Student: The target is a cupin domain-containing protein from Comamonadaceae: METLPTFDEFRTQALARGADEVLERVWAPGTVLELHTHPFDADALVVQGEMWLGEDGRERRLLAGDTFQLPAGKPHTERYGAEGATYWVARRNV

The starting antibody Fv, numbered sequentially along each chain, is: VH: QVQLVESGGGVVQPGRSLRLSCAASGFRFRMYEMHWVRQAPGKGLEWVAVMLESSSIKDYVDSVKGRFTISRDNSKNTLYLQMNRLRAEDTAVYYCARQDFTVTGYSEKHSSGGLDVWGQGTTVTVSS VL: DIQMTQSPSSLSASVGDRVTITCRASQGVKKLLGWYQQKPGKAPKRLIYAASNLASGVPSRFSGSGSGTEFTLTISSVQPEDFVTYYCLQYYSLKNTFGGGTKVEIK

Predicted starting complex, target first:
Amino acid sequence: METLPTFDEFRTQALARGADEVLERVWAPGTVLELHTHPFDADALVVQGEMWLGEDGRERRLLAGDTFQLPAGKPHTERYGAEGATYWVARRNV
Amino acid sequence: QVQLVESGGGVVQPGRSLRLSCAASGFRFRMYEMHWVRQAPGKGLEWVAVMLESSSIKDYVDSVKGRFTISRDNSKNTLYLQMNRLRAEDTAVYYCARQDFTVTGYSEKHSSGGLDVWGQGTTVTVSS
Amino acid sequence: DIQMTQSPSSLSASVGDRVTITCRASQGVKKLLGWYQQKPGKAPKRLIYAASNLASGVPSRFSGSGSGTEFTLTISSVQPEDFVTYYCLQYYSLKNTFGGGTKVEIK
Repeated sequence: METLPTFDEFRTQALARGADEVLERVWAPGTVLELHTHPFDADALVVQGEMWLGEDGRERRLLAGDTFQLPAGKPHTERYGAEGATYWVARRNV
Repeated sequence: QVQLVESGGGVVQPGRSLRLSCAASGFRFRMYEMHWVRQAPGKGLEWVAVMLESSSIKDYVDSVKGRFTISRDNSKNTLYLQMNRLRAEDTAVYYCARQDFTVTGYSEKHSSGGLDVWGQGTTVTVSS
Repeated sequence: DIQMTQSPSSLSASVGDRVTITCRASQGVKKLLGWYQQKPGKAPKRLIYAASNLASGVPSRFSGSGSGTEFTLTISSVQPEDFVTYYCLQYYSLKNTFGGGTKVEIK
């Protein structure tokens, strides 16, 4: 079973790959983000909790250790489990 | 310098509309979640609305739902609040605020910082 | 929605006193709780973020503690400029919520 990096390790690696910003996002239980886009590339690592990412008409469940990538402009949805979730995200301007 | 400047306040009659603007400078506006907060005369702070980095994810305090619309124009670095069907109880100073997502230092706490940058406010008065 | 109950609504203190202000959340907010100071006629100023982290430029006499549902702002030795109003803010949910405020008055 793979050990999660520290935030500092994640940040260092993301900046080395060209990220402009690296953040922690904490999402409250039951949060639902309806279909939307954002104007930056996002590359994320879930570090705690449970979420579902919807893209291309399908949902996938994400837990600690799982990653997701969303290019700028990609339509997607997010919903968060009963305990919420936390992810670290590297964002890049395009 | 990081700065937020609100405008568009004024005196209007109940039932009318007003649009507030918040001009941002000194940071990458498009990458930040933005908020409106108001304060009625002699009262405490009341959170009003949020607009995420997305143009479509928004939320509002219940008392303004259906009447107010938050929006943003990233090409102009500007946040908006369209206020329709204004009521006397909407009389307040309206502040624009930025959600702090900047993480610093290798061993420092990495949680978001709440509302870190505020404008000076614009006053809306709704009276007959 | 998450309700924030801030107490007391006002208090009186002398210069040099230790002042304690409390916020209680109706649901757990982890550490996503900030403290703000507001002088009359001015925008709020962030003092504390993430429950316990001192914002840049804020004097070390201010400190915050707590997690989950119970949070405290402490001013270890209140100064003349500290006799103003303080607010807590939960920013765990998209719908942020302020506490009702605490006015600190000179005795």

Where do they meet?

Tutor: On the target's strands around E21 to W27 and R91, the loop from E34 to F40, and helical F7. Heavy-chain E33 and E53 form salt bridges with target R25, and E53 also pairs with target R91. The light chain rests against target V26, A28 and P29. Every complex here is a model, so each binding outcome is a prediction rather than a measurement.

Student: What does heavy-chain F101L do? The phenylalanine lies against target L23 and R25.

Tutor: Computed binding holds level, so the start remains the running best. Leucine keeps only the R25 contact, suggesting that the phenyl ring is dispensable.

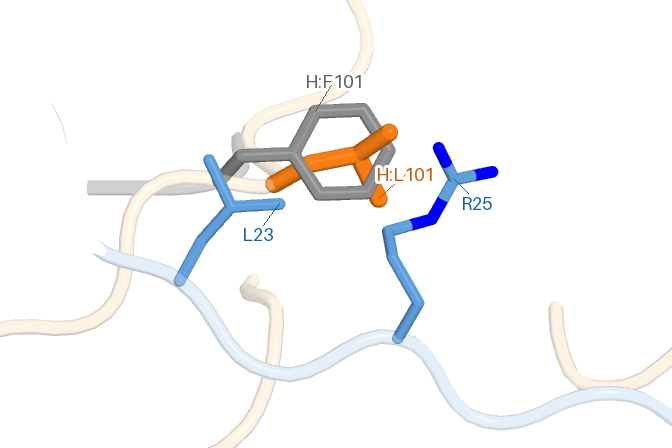
Heavy-chain F101L beside target L23 and R25, with the old side chain gray, the new one orange and the target blue. The close-ups each come from a single predicted structure, whose polar contacts are dashed; only those that persist from model to model count as bonds in the text.

Student: Next is heavy-chain E33P+L52M+F101Y+G105F. In that order, the old residues pair with target R25, touch W27, touch L23 and R25, and graze D8.

Tutor: A large predicted loss. Tyrosine keeps L23, but methionine only brushes the target, and neither proline nor the new phenylalanine holds a contact. Losing the salt bridge is a plausible cause.

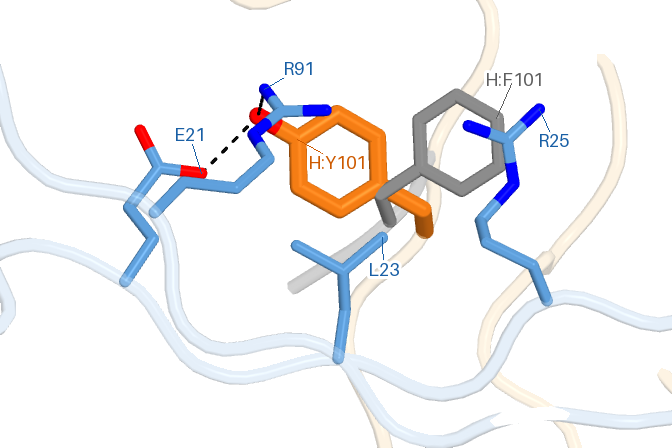
Heavy-chain F101Y with target E21, L23, R25 and R91.

Student: And heavy-chain S54D+I57V+Y106D? S54 touches target H36, I57 covers target L33, E34 and H36, and Y106 skims target D8.

Tutor: The modelled interaction gets much weaker. D54 reaches target H36, T37 and H38, but valine retains only H36 and D106 has no stable partner. Shortening the isoleucine may sacrifice useful packing.

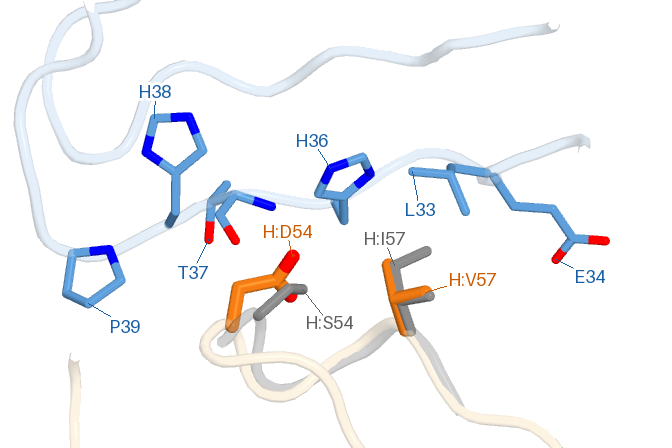
Heavy-chain S54D+I57V along target L33 to P39.

Student: What about heavy-chain R30K+G105A+S111R with light-chain L94E? R30 hydrogen-bonds to target P39's backbone, while the others lightly touch target D8, E24, and W27 with L33, respectively.

Tutor: Computed binding goes down sharply. No reliable pose emerges, so contacts cannot explain why.

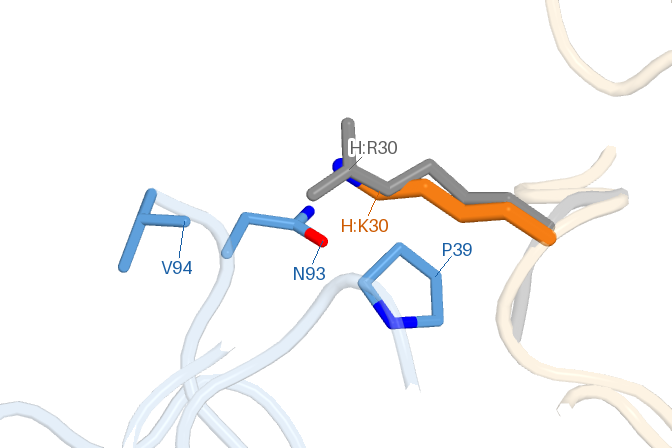
Heavy-chain R30K, overlaid on the earlier pose, near target P39, N93 and V94.

Student: Then heavy-chain V103Q+Y106R with light-chain Y92D? V103 touches target F7, Y106 grazes target D8, and Y92 lies across target V26, A28 and P29.

Tutor: The predicted loss is large, and the binder's placement is uncertain. Replacing residues that cover nonpolar patches with polar or charged ones could be responsible.

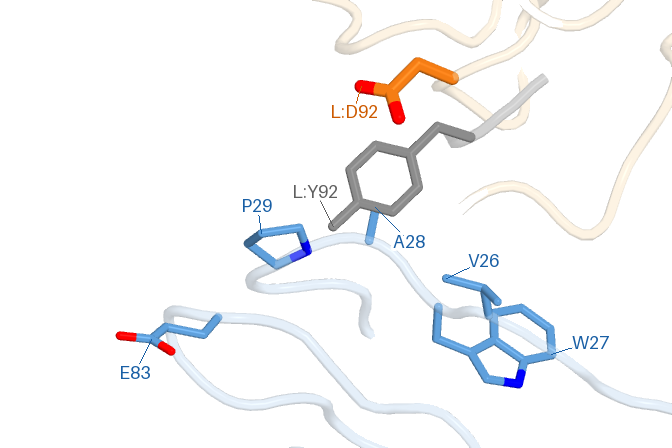
Light-chain Y92D near target V26 to P29 and E83.

Student: How does heavy-chain F101H fare, at the position touching target L23 and R25?

Tutor: Computed binding goes up, and this becomes the running best. Histidine keeps the L23 contact. Its small polar ring probably suits a spot bordered by charged target E21 and R91, where leucine offers no hydrogen bonds.

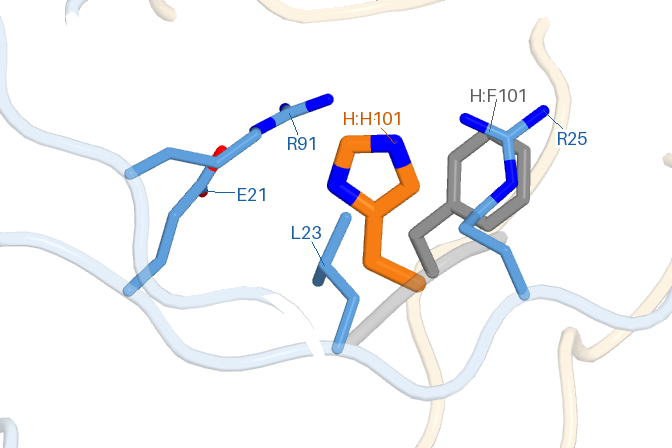
Heavy-chain F101H among target E21, L23, R25 and R91.

Student: On that design, what about heavy-chain R30K+I57F+H101R+S107Y? The old residues meet target P39, the L33 to H36 stretch, L23 and, faintly, D8.

Tutor: The modelled interaction becomes far weaker. R101 sits close to target R91, F57 keeps only target L33, and heavy-chain M31 and S55 lose backbone hydrogen bonds. Repulsion between the arginines may contribute.

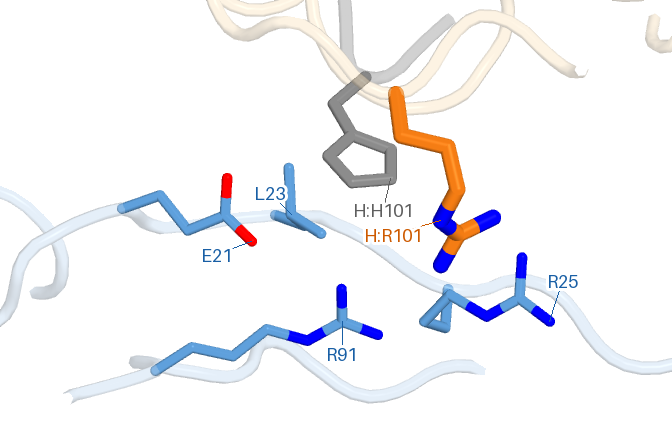
Heavy-chain H101R with target E21, L23, R25 and R91.

Student: And heavy-chain S54E+S55E+H110F? S54 touches target H36, and S55 hydrogen-bonds to target T37. H110 contacts target F7, E24 and W88, hydrogen-bonding to E24.

Tutor: A large predicted loss. E54 spreads along target H36 to H38, but E55 lets go of T37 and F110 keeps only F7. The missing hydrogen bonds probably matter.

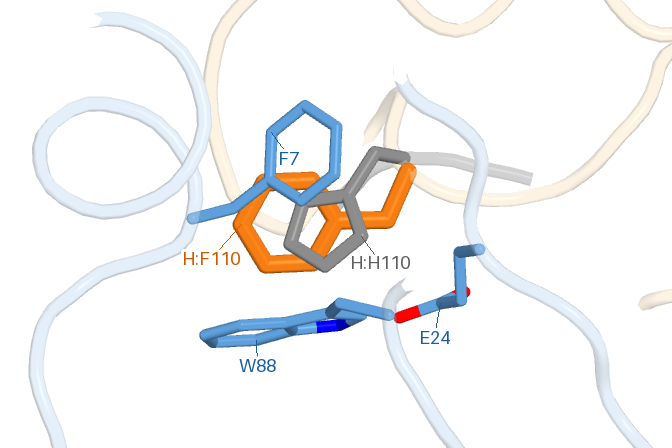
Heavy-chain H110F beside target F7, E24 and W88.

Student: What if heavy-chain S54R replaces that serine at target H36?

Tutor: Computed binding is about the same, and the swap is not kept. Arginine lies against target W27 and H36, hydrogen-bonds to H36 and Y87, and forms a salt bridge with E78. Nearby target R25, also positive, may offset these additions.

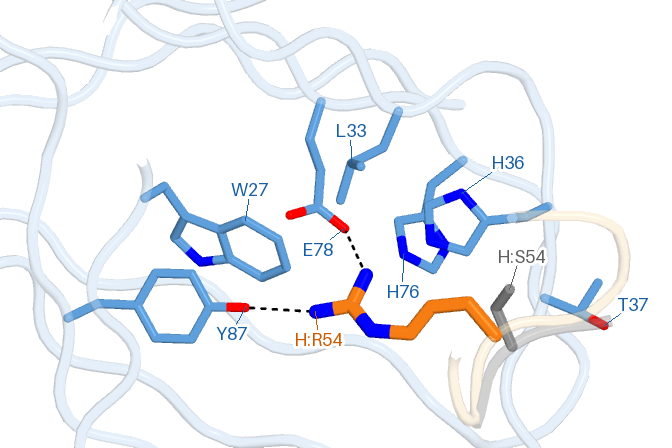
Heavy-chain S54R among target W27, H36, E78 and Y87.

Student: Next comes heavy-chain G105L+Y106S+S107G with light-chain Y92K. The heavy-chain residues sit by target D8, Y106 most snugly, and Y92 covers target V26, A28 and P29.

Tutor: Computed binding goes far down, with no trustworthy pose. Trading the light-chain tyrosine for a charge is again a suspect, though the altered heavy-chain loop could also be responsible.

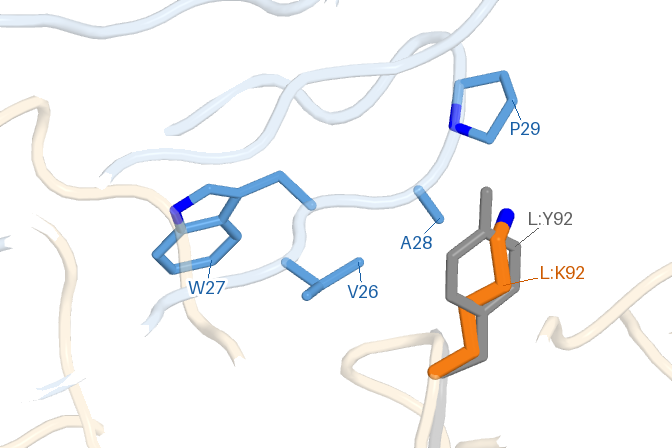
Light-chain Y92K, overlaid on the earlier pose, against target V26 to P29.

Student: What of heavy-chain R30F+S54H+V103T+H110G? These positions touch target P39, H36, F7, and the F7, E24 and W88 patch, respectively.

Tutor: The modelled interaction gets much weaker. F30 and G110 make no lasting contact, H54 shifts to target H38, and T103 to target L23. Uncovering target F7 and losing backbone bonds to T37 may both hurt.

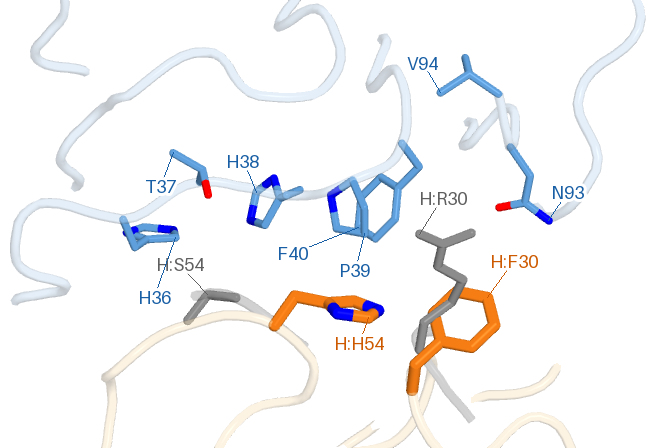
Heavy-chain S54H+R30F near target H36 to F40, N93 and V94.

Student: And heavy-chain M31L+H101F+S111Y with light-chain K30R? M31 touches target E21, F40 and N93, and its backbone bonds to target R91. H101 touches target L23, S111 grazes target E24, and K30 hydrogen-bonds to target Q48.

Tutor: A predicted loss. Leucine contacts target F40 and V94 but drops the R91 bond, and the other new residues only skim the surface. Undoing the helpful histidine swap probably contributes.

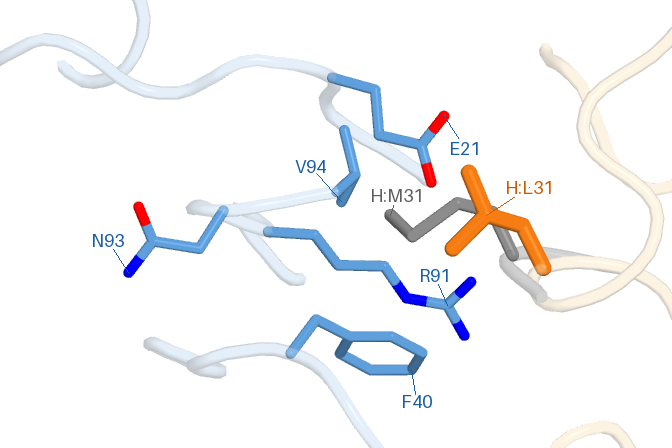
Heavy-chain M31L with target E21, F40, R91, N93 and V94.

Student: How about heavy-chain S55N? The serine nestles against target T37, hydrogen-bonding to its backbone and side chain.

Tutor: The modelled interaction gets stronger, giving a new running best. Asparagine preserves the bonds to T37's backbone but adds no contact, so the gain is not readily explained. It may suit the loop's local shape.

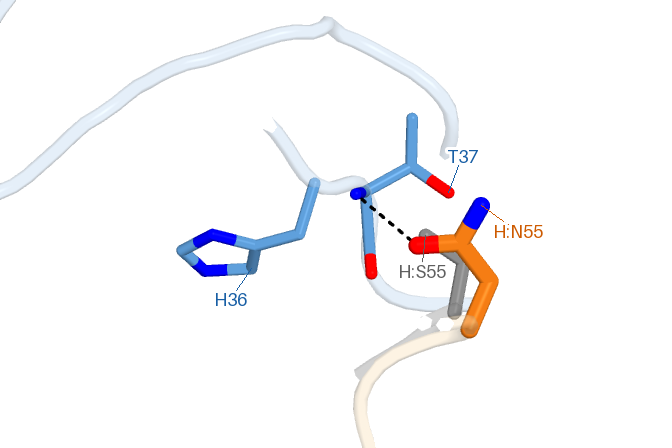
Heavy-chain S55N beside target H36 and T37.

Student: Then heavy-chain S54R+S56V+K109T with light-chain Y91G? S54 touches target H36, S56 hydrogen-bonds to target L35's backbone, and the others have no stable target contact.

Tutor: Computed binding goes up, and all these swaps carry forward. R54 again engages target W27, H36, Y87 and E78, while valine settles against H36. Since S54R alone changes little in the earlier design, the gain may depend on its companions.

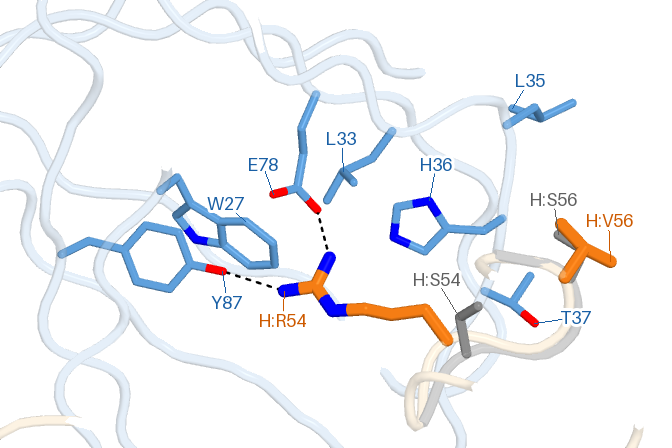
Heavy-chain S54R+S56V among target W27, L35, H36, E78 and Y87.

Student: What does heavy-chain Q99H+G105Q+E108G do? G105 grazes target D8, and the others hold no contact.

Tutor: This step brings a predicted gain and becomes the running best. Q105 merely brushes target F7, and H99 and G108 have no steady partner. Direct contacts explain little, so an effect on loop shape is only a guess.

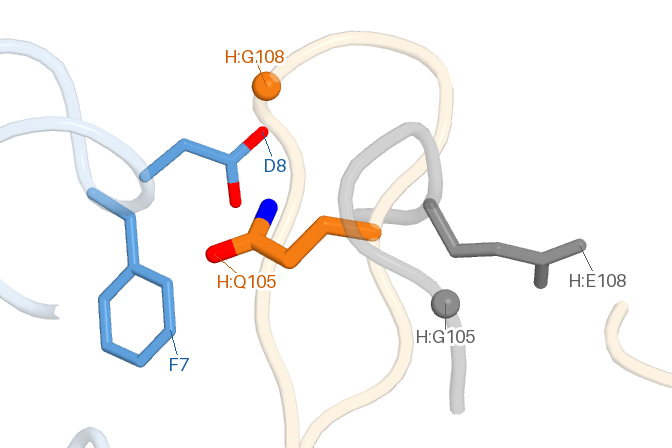
Heavy-chain G105Q+E108G near target F7 and D8, with the old binder overlaid on the new pose.

Student: And heavy-chain H101V+S111R with light-chain L32S+Y92R? H101 touches target L23 and now hydrogen-bonds to target E21 and R91. S111's backbone bonds to target E24. L32 and Y92 share target V26, with Y92 extending to A28 and P29.

Tutor: The predicted loss is large, and the model cannot place the binder with confidence. Removing both the histidine's hydrogen bonds and the light chain's nonpolar cover is a likely explanation.

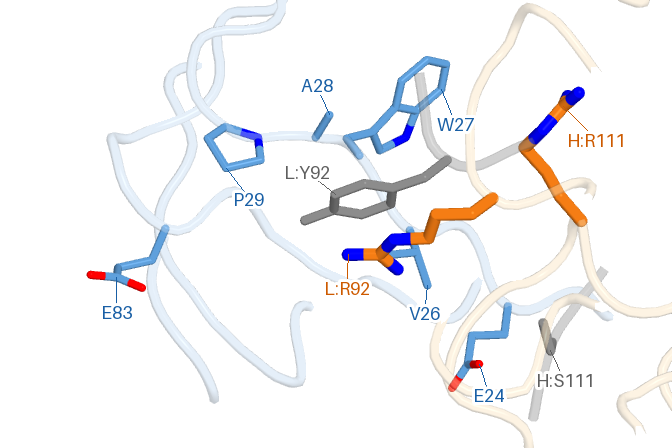
Light-chain Y92R and heavy-chain S111R near target E24, V26, A28 and P29.

Student: What about heavy-chain R30S, where arginine rests on target P39?

Tutor: Computed binding hardly moves, so the running best stands. Serine only brushes P39, while heavy-chain R28 picks up target N93. The long side chain seems unnecessary here.

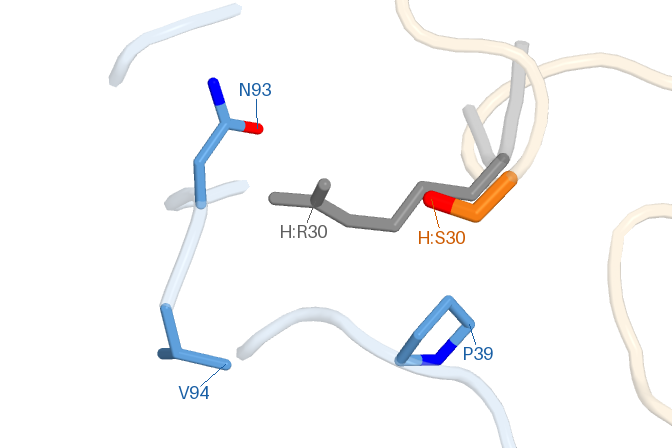
Heavy-chain R30S near target P39, N93 and V94.

Student: And heavy-chain V56F+I57F with light-chain K30R+L32I? V56 touches target H36, and I57 spans target L33, E34 and H36. K30 skims target V26, Q48 and T86, and L32 rests on V26.

Tutor: The modelled interaction gets far weaker. F57 keeps the isoleucine's partners and both light-chain residues touch V26, but F56 loses its contact and heavy-chain R54 leaves target W27. Adjacent bulky rings may unsettle this loop.

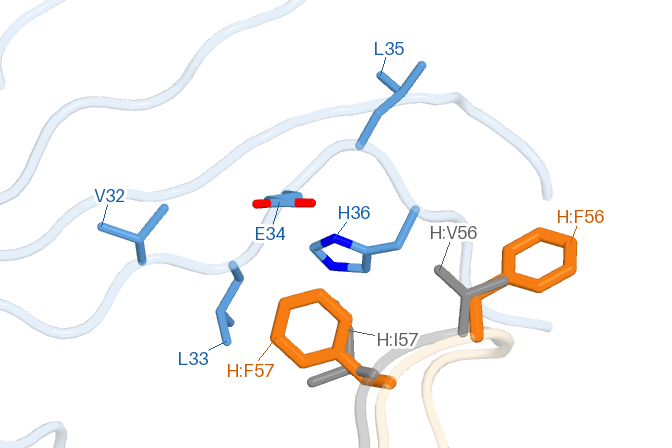
Heavy-chain I57F+V56F along target V32 to H36.

Student: Which design is best overall?

Tutor: The one carrying heavy-chain S54R+S55N+S56V+Q99H+F101H+G105Q+E108G+K109T and light-chain Y91G. Its computed binding is far stronger than the start's, and its interface is confidently modelled.

Its sequence is: VH: QVQLVESGGGVVQPGRSLRLSCAASGFRFRMYEMHWVRQAPGKGLEWVAVMLERNVIKDYVDSVKGRFTISRDNSKNTLYLQMNRLRAEDTAVYYCARHDHTVTQYSGTHSSGGLDVWGQGTTVTVSS VL: DIQMTQSPSSLSASVGDRVTITCRASQGVKKLLGWYQQKPGKAPKRLIYAASNLASGVPSRFSGSGSGTEFTLTISSVQPEDFVTYYCLQGYSLKNTFGGGTKVEIK

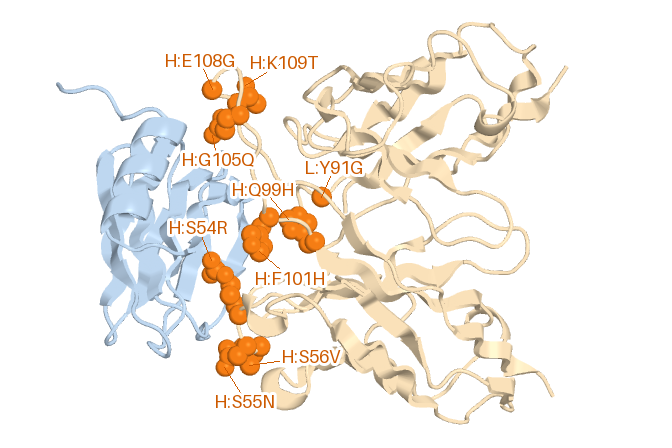
The whole final complex, with the target pale blue, the binder pale orange and side chains that differ from the start as orange spheres.

Student: So what does this target want from a binder?

Tutor: The predictions favor acidic heavy-chain E33 and E53 facing target R25 and R91, with heavy-chain M31 against target F40 and R91. The clearest evidence, from single swaps, supports histidine at heavy-chain 101, between target L23, E21 and R91, and asparagine at heavy-chain 55, bonding to target T37.

Around target W27 and H36, they favor aliphatic heavy-chain L52, V56 and I57, and accommodate heavy-chain R54 reaching target E78. Heavy-chain H110 covers target F7 and E24, while light-chain L32 and aromatic Y92 cover target V26 and its neighbors. Heavy-chain 30 tolerates serine.

They disfavor a charge at light-chain 92, acids at heavy-chain 54 and 55, arginine at heavy-chain 101, phenylalanine at heavy-chain 56 and 57, and giving up heavy-chain E33 or H110. Those warnings all come from combined swaps, so no single residue is proven responsible.